Nanobody mutations against an HTH cro/C1-type protein

An arginine, with its long stem and positively charged tip, stood on a helix in the middle of the site I'll take you through. It belonged to our target, an HTH cro/C1-type domain-containing protein from Eubacteriales, and the binder was a nanobody. The structures and outcomes here all came from modelling, and none was checked by experiment.

The target: MMNYAGLDKELLLERAGEFIVNARKKNGITQEGLLRLIDKGCNLNMDRNTLSLIERGRVATNWLNLMVIQHVLGFSFDDFINFVTNPDS

The starting nanobody: QVQLQESGGGLVQAGGSLRLSCAASGRISSSYEIGWFRQAPGTEREFVAAIFLLGGITYYADSVKGRFTISIDKAKNTVYLQMNSLKPEDTAVYYCAALDLSDDDGPFDYWGQGTQVTVSS

Structure prediction before any mutation:
């Protein structure tokens, strides 16, 4: 029964996944490309299914996975929070 | 598509330094990964170092870590491999290669012609 910024868990996860998809596509790379960046850049062998579930808003990933995704894609956490919590924009 | 041209190879004494260049022509975008590979006679081509143009993230083979540094000059579309503390076992033909992360294809798709590095004792 999570509520944050007037949003339930489902909407928060959908928005988070959407932001990550947008950030990845803005950088012009595929899911495989992102997995490769995470593997080579962070020594973390993230499963393809895990990334797919995160992007589709189907899991609440751990904060470490979010940190490595942010590190390799280079987005700001302020932009992430603003996007996730402001569905009207 | 990308075309790659290596330069900077040569003969150097052990303990010396060399800088290889990989000039890329055509479109290079942040989606590219550029790497260096090497091959000595009678051996398989081996990975040396790579850089992701996205964020400048680099990684190295264990055998060169601490001695070699990969870098990019984006204004010149040129990737460099600075090789310090060279050893005779570093002797090989060095190849520059590119992989476009906007495609799902691995391995590296574009290759240069190679440049010879010879390290004498």
């Amino acid at each position: 029964m999570m509520n944050y910024a007037g949003l339930d868990k489902e909407l928060l996860l959908e928005r988070a996944g959407e932001f990550i998809v947008n950030a990845r596509k803005k950088n012009g790379i595929t899911q495989e490309g992102l997995l490769r960046l995470i593997d080579k850049g962070c020594n973390l062998n993230m499963d393809r299914n895990t990334l797919s579930l995160i992007e589709r808003g189907r899991v609440a990933t751990n904060w470490l996975n979010l940190m490595v995704i942010q590190h390799v894609l280079g987005f700001s956490f302020d932009d992430f929070i603003n996007f996730v919590t402001n569905p009207d924009s | 598509q990308v075309q790659l041209q290596e330069s900077g190879g040569g003969l150097v004494q052990a303990g010396g330094s060399l800088r290889l260049s990989c000039a890329a022509s055509g479109r290079i975008s942040s989606s590219y990964e550029i790497g260096w590979f090497r091959q000595a006679p009678g051996t398989e081509r081996e990975f040396v170092a790579a850089i992701f143009l996205l964020g400048g993230i680099t990684y190295y083979a264990d055998s060169v870590k601490g001695r070699f540094t990969i870098s990019i000059d984006k204004a010149k579309n040129t990737v460099y491999l600075q090789m310090n503390s060279l050893k005779p076992e570093d002797t090989a033909v060095y190849y520059c290669a590119a992989l476009d992360l906007s495609d799902d294809d691995g391995p590296f798709d574009y290759w240069g012609q190679g440049t010879q590095v010879t390290v004498s004792s």

I number each chain sequentially, without an antibody scheme. That arginine was the target's Arg36, and the binder met it with Glu33 from CDR1, Phe52 and Tyr59 from CDR2, and Leu99 from CDR3. Nearby, the binder's Leu101 lay along the target loop holding Ile29 and Thr30. Each trial began from the running best, and its mutations were kept only if they improved on it.

Trial 1. We begin with S102A, in CDR3, where the serine only grazed the target's Gly28, Ile29 and Thr30. I'd call it neutral for predicted binding, and it was not kept. Alanine grazed the same loop, so the hydroxyl probably contributed little.

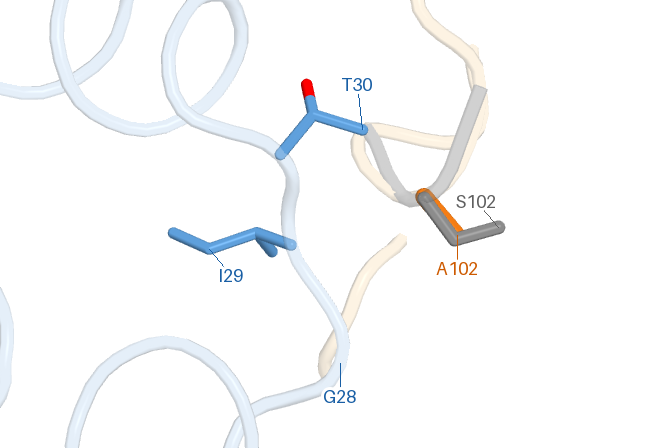
S102A beside target Gly28, Ile29 and Thr30, with the old side chain gray, the new one orange and the target's residues blue. Throughout, dashed lines are the polar contacts of just the one model drawn; only those that persist from model to model count as bonds in the text.

Trial 2. D103R/G106M changed CDR3, where the aspartate brushed target Thr30 and the glycine had no lasting contact. The pair may render the binder more potent in predicted binding, and it became the running best. Arg103 still only brushed Thr30, but Met106 settled against target Glu32, Gly33 and Arg36, and the binder's Leu101 also reached Arg36. A flexible, nonpolar methionine plausibly suited that helix face, though neither mutation was tried alone.

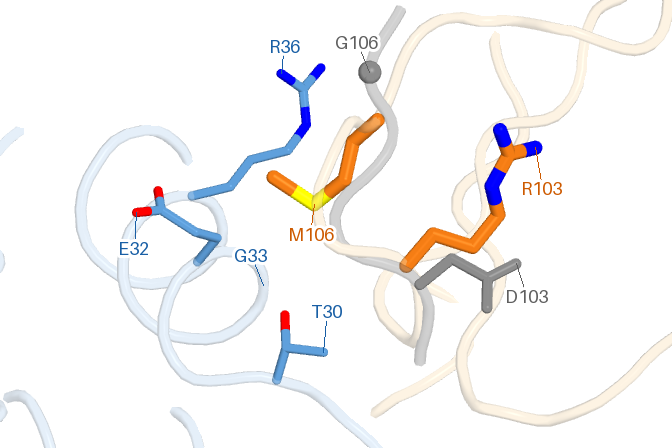
D103R/G106M with target Thr30, Glu32, Gly33 and Arg36.

Trial 3. In Y59H/L99F, the tyrosine had hydrogen-bonded to target Arg36 and rested against Lys40, while the leucine lay against Arg36. According to the prediction, the pair made the binder far worse at holding the target. His59 kept only the Lys40 contact; Phe99 still met Arg36, but the binder's Met106 lost its hold on the helix. The missing bond, crowding by the new ring, or both could have been responsible.

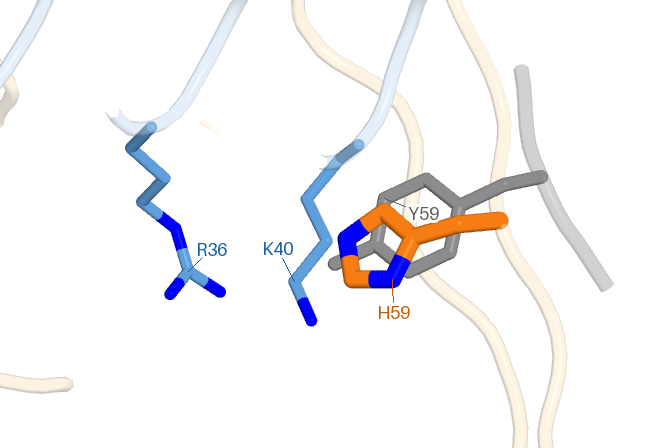
Y59H with target Arg36 and Lys40.

Trial 4. R103Q/M106Y replaced the arginine skimming target Thr30 and the methionine covering Glu32, Gly33 and Arg36. I'd call this pair a predicted loser for binding. Gln103 skimmed Thr30 as before, but Tyr106 found no stable contact, and the binder's Leu101 slipped off Arg36. Perhaps a rigid ring could not lie where methionine had, although the glutamine may share the blame.

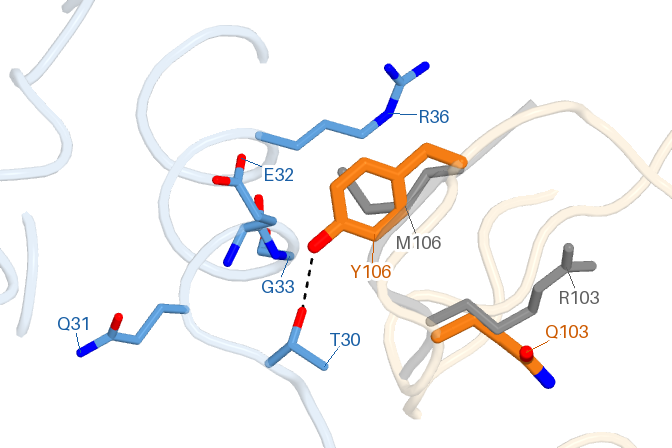
R103Q/M106Y with target Thr30, Glu32, Gly33 and Arg36.

Trial 5. Y59L, on its own, replaced the CDR2 tyrosine that spanned target Arg36 and Lys40. It may render the binder far less potent, going by the model. Leucine still leaned on Lys40 but had no hydroxyl to offer Arg36, suggesting that nonpolar contact alone was insufficient here.

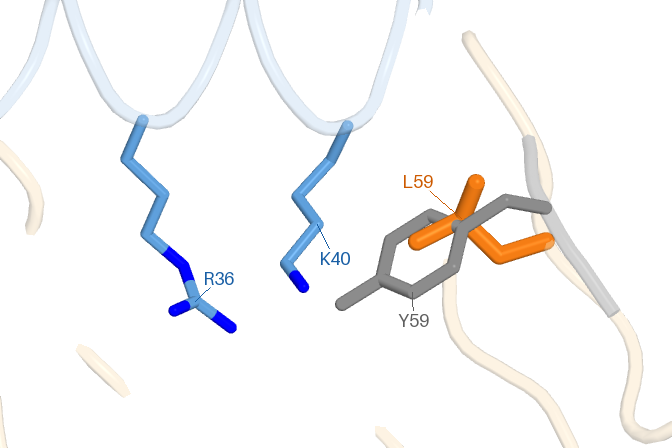
Y59L with target Arg36 and Lys40.

Trial 6. Y59E/S102L changed that same tyrosine, along with the serine at the edge of the target's Gly28 loop. According to the prediction, the binder became far worse at holding the target. The model could not place it reliably, so I have no trustworthy contacts with which to apportion the damage.

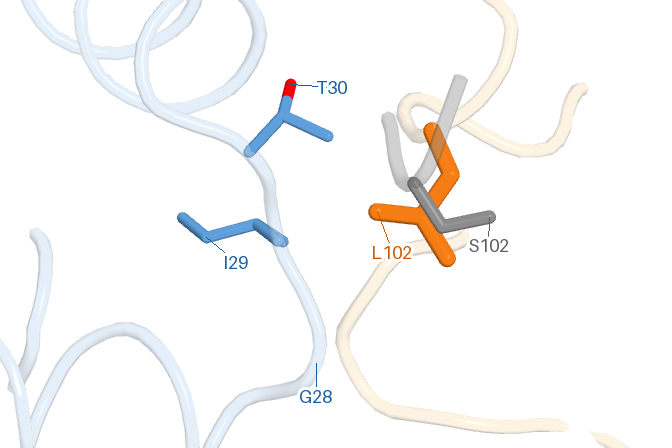
S102L near target Gly28, Ile29 and Thr30.

Trial 7. G55N/F108Y changed a CDR2 glycine with no persistent contact and a CDR3 phenylalanine that just reached target Arg36. I'd call the pair a winner for predicted binding, and both were carried forward. Asn55 hydrogen-bonded to the backbone of target Val72, while Tyr108 stayed marginal to Arg36. A short amide suits an exposed backbone group, so that bond was the likelier explanation, though it was never isolated.

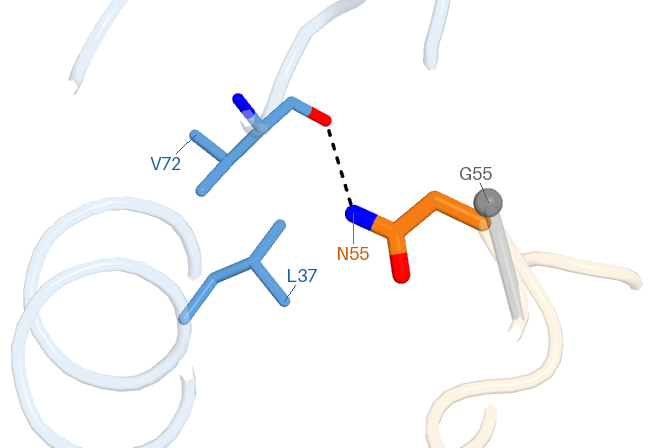
G55N with target Leu37 and Val72.

Trial 8. L99W replaced the CDR3 leucine lying against target Arg36. It may render the binder far less potent, as modelled. Tryptophan still touched Arg36, but its binder neighbours suffered: Leu101 left Arg36, Met106 left Glu32, and Arg103 lost a backbone hydrogen bond it had by then formed with Thr30. I suspect the bulky ring displaced the loop.

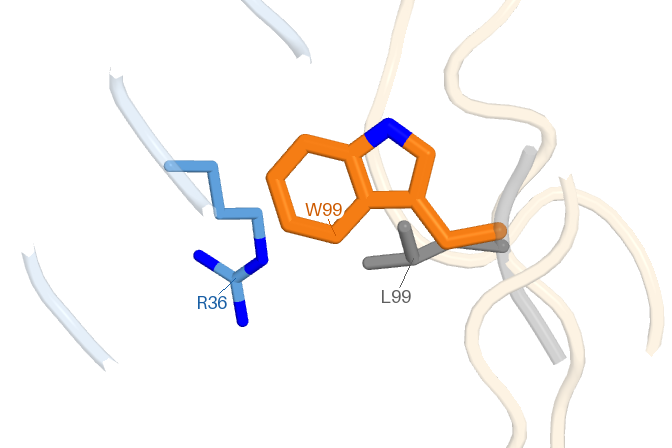
L99W with target Arg36.

Trial 9. Y59D put a negative charge where the tyrosine had met the target's positive Arg36 and Lys40. According to the prediction, it made the binder far worse at holding the target. Asp59 did form a salt bridge with Lys40, and the binder's Tyr108 gained a hydrogen bond to Arg36. Apparently neither made up for the tyrosine's ring and its own bond to Arg36.

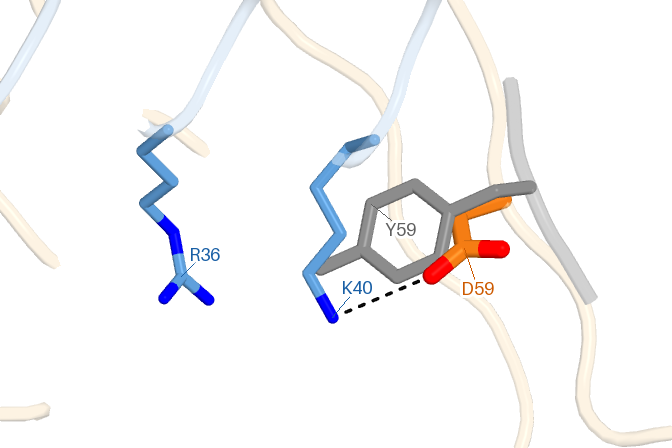
Y59D with target Arg36 and Lys40.

Trial 10. I57S/L99W replaced a CDR2 isoleucine resting on target Gly41 and the leucine beside Arg36. I'd call the pair a heavy loser for predicted binding. No dependable arrangement of the complex emerged. Since L99W had already done badly alone, this told us little about the serine.

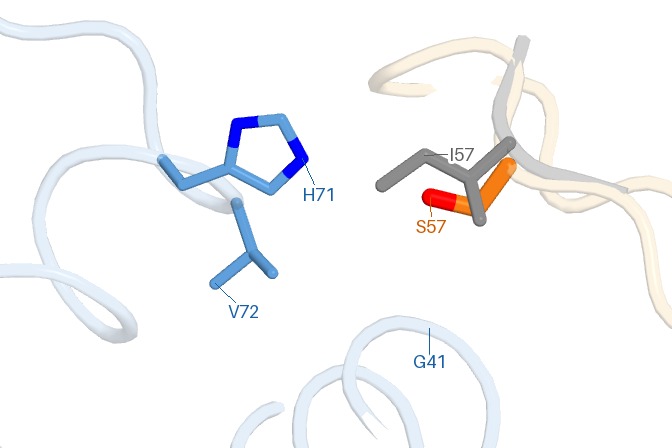
I57S, laid onto the earlier design's pose, with target Gly41, His71 and Val72.

Trial 11. S31A changed a CDR1 serine in glancing contact with target Gly28 and Ile29. It may leave the binder about equally potent in the model, and the serine stayed. Alanine brushed those residues and Asn27 too, as if either small side chain would do at this rim.

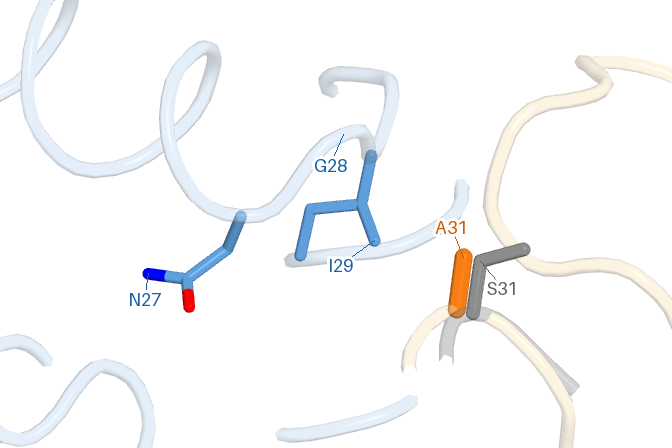
S31A with target Asn27, Gly28 and Ile29.

Trial 12. E33I/R103I replaced the glutamate salt-bridged to target Arg36 and the arginine whose backbone bonded to Thr30. According to the prediction, the pair made the binder far worse at holding the target. Its placement became uncertain. Isoleucine cannot form a salt bridge, which made position 33 my main suspect, but the two effects were not separated.

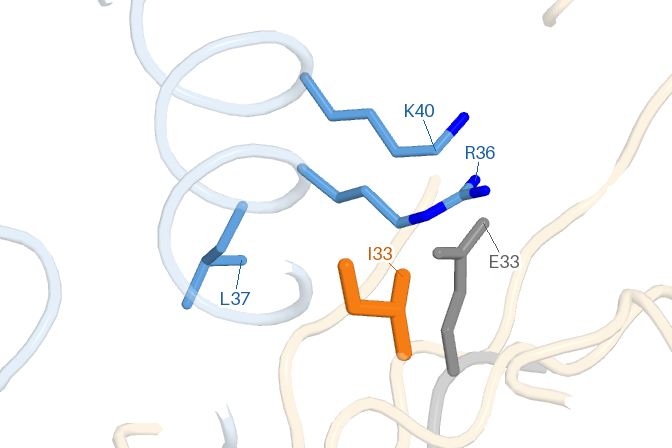
E33I with target Arg36, Leu37 and Lys40.

Trial 13. P107K changed a CDR3 proline that had no regular contact with the target. I'd call it a predicted winner for binding, and it joined the running best. Lysine made no regular contact either, so the contacts did not explain the gain. Removing proline's backbone constraint might have helped the loop settle, but that is conjecture.

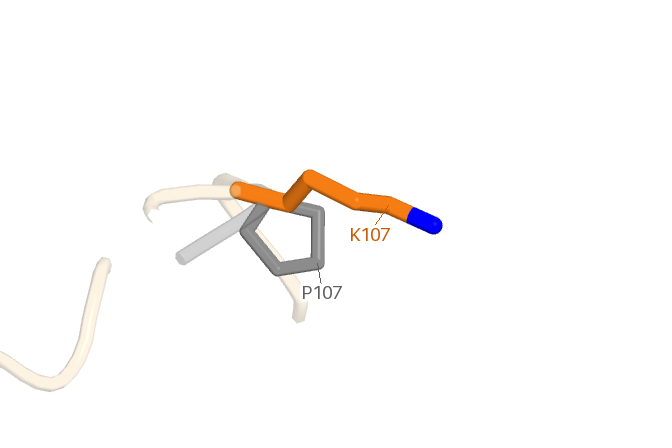
P107K, with no target residue close enough to be drawn.

Trial 14. L54N/S102Y replaced the CDR2 leucine against target Asn27 and the serine skirting the Gly28 loop. The pair may render the binder far less potent in predicted binding. Asn54 hydrogen-bonded to Asn27, and Tyr102 pressed on Gly28. Elsewhere, the binder's Phe52 traded target Lys40 for Ile29, Ile57 traded Gly41 for Val72, and Leu101 left Arg36. The new contacts seemed to come at the price of a shifted interface.

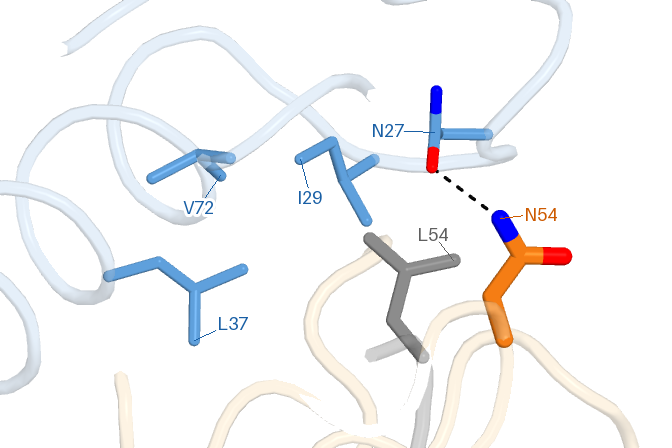
L54N with target Asn27, Ile29, Leu37 and Val72.

Trial 15. S102Q, alone, lengthened the serine that lightly touched target Gly28, Ile29 and Thr30. According to the prediction, it made the binder worse at holding the target. Glutamine lay against Gly28 and hydrogen-bonded to its backbone, so the contacts gave no obvious reason. With alanine tolerated, this position may simply have preferred something small.

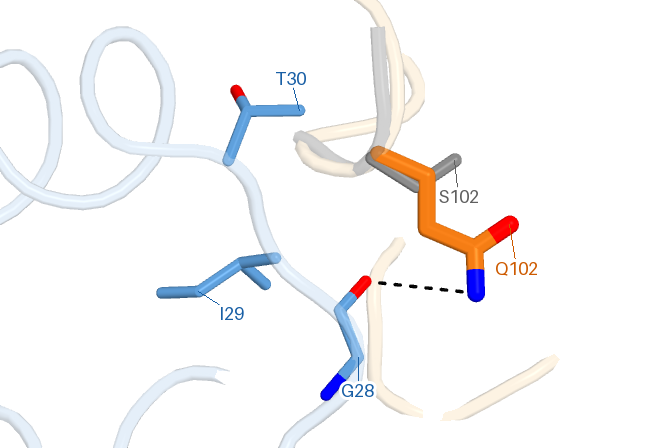
S102Q with target Gly28, Ile29 and Thr30.

Trial 16. Y59M put a flexible chain in place of the tyrosine bonded to target Arg36 and lying along Lys40. I'd call it a severe loser for predicted binding. Methionine kept Lys40 but made no bond to Arg36, and the binder's Phe52, Ile57 and Leu101 shifted as in trial 14. The tyrosine may therefore have helped position its neighbours too.

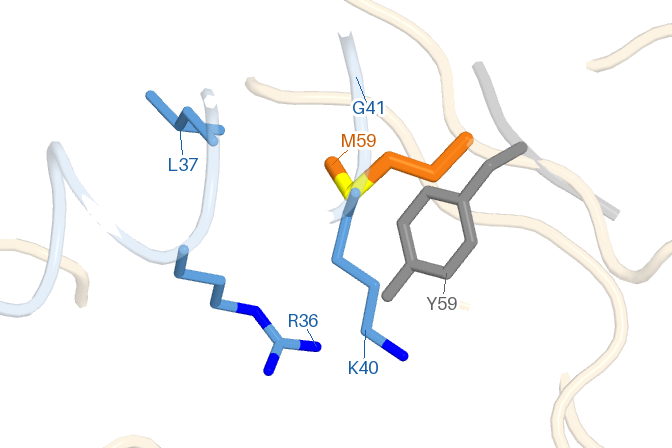
Y59M with target Arg36, Leu37, Lys40 and Gly41.

Trial 17. S30R changed a CDR1 serine that made no sustained contact. It may leave the binder equally potent, by the model's estimate, and it was not adopted. Arginine hydrogen-bonded to target Asn27, but an exposed bond competes with water and may have brought little net gain.

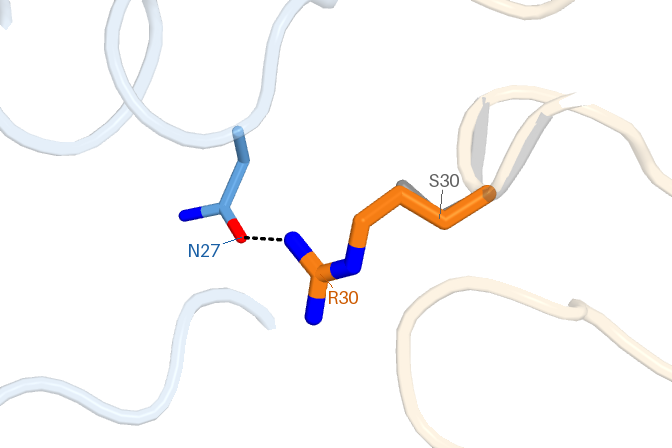
S30R with target Asn27.

Trial 18. L54R replaced the leucine resting against target Asn27. According to the prediction, it made the binder worse at holding the target. Arginine kept that contact and bonded to the backbone of target Lys26. The binder's Phe52, Ile57 and Leu101 again left Lys40, Gly41 and Arg36, with Phe52 moving to Ile29 and Ile57 to His71 and Val72. As with asparagine, a polar replacement may have pulled CDR2 out of position.

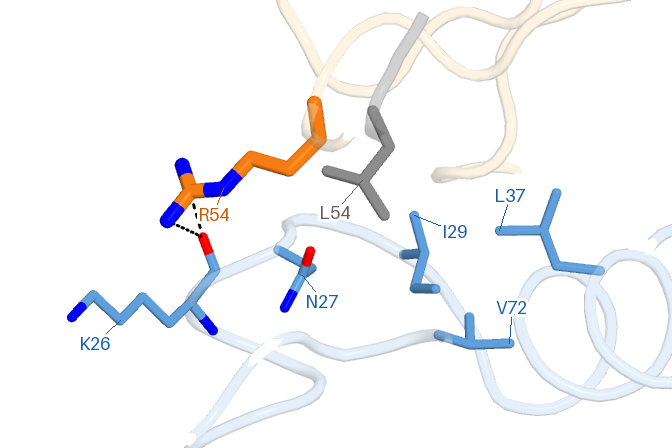
L54R with target Lys26, Asn27, Ile29, Leu37 and Val72.

Trial 19. Y59W/S102N changed the tyrosine bridging target Arg36 and Lys40 and the serine bordering the Gly28 loop. I'd call the pair a loser for predicted binding. Trp59 covered Lys40 without bonding to Arg36, and Asn102 leaned on Gly28. The loss was milder than with other replacements of Tyr59, perhaps because a large ring remained, though the second mutation clouded that comparison.

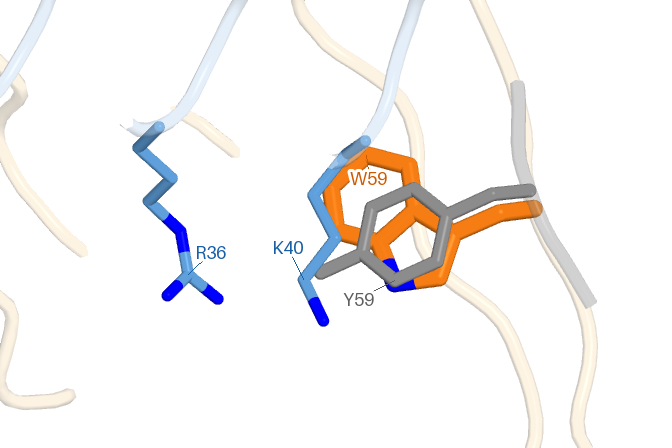
Y59W with target Arg36 and Lys40.

The best design overall was the one from trial 13, carrying G55N/D103R/G106M/P107K/F108Y. It was predicted to bind far better than the start, with a confidently modelled interface.

Its sequence: QVQLQESGGGLVQAGGSLRLSCAASGRISSSYEIGWFRQAPGTEREFVAAIFLLNGITYYADSVKGRFTISIDKAKNTVYLQMNSLKPEDTAVYYCAALDLSRDDMKYDYWGQGTQVTVSS

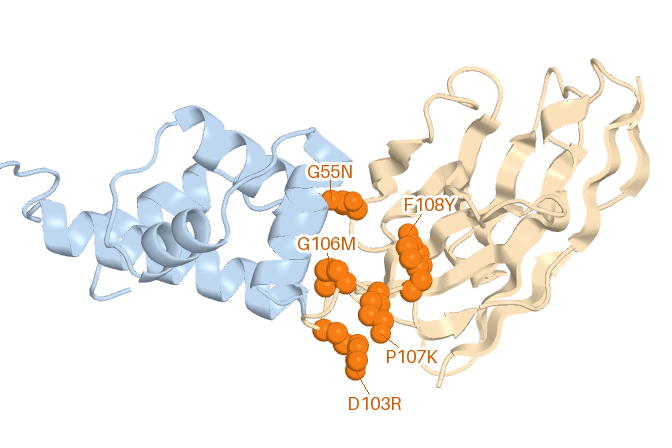
The whole final complex, with the target pale blue, the binder pale orange and the side chains that differ from the start as orange spheres.

So what did this target want? The predictions favored surrounding its Arg36 with an acidic side chain at binder position 33, a hydrogen-bonding tyrosine at 59, leucines at 99 and 101, and a flexible methionine at 106. The evidence was firmest for Tyr59, since every design replacing it fared worse.

Around that core, the favored binder held target Thr30 through backbone bonds from Leu101 and Arg103. Its nonpolar Phe52, Leu54 and Ile57 covered target Leu37 and Lys40, Asn27, and Gly41 respectively, and its Asn55 reached the backbone of Val72. Lysine was preferred to proline at binder position 107, for reasons the contacts left open.

The predictions argued against a bulky ring at binder position 99, a long side chain at 102, polar replacements at 54 and, less certainly, a ring at 106. An added hydrogen bond at the rim was no guarantee of improvement, especially when contacts around the target's Arg36 and Lys40 were lost along the way.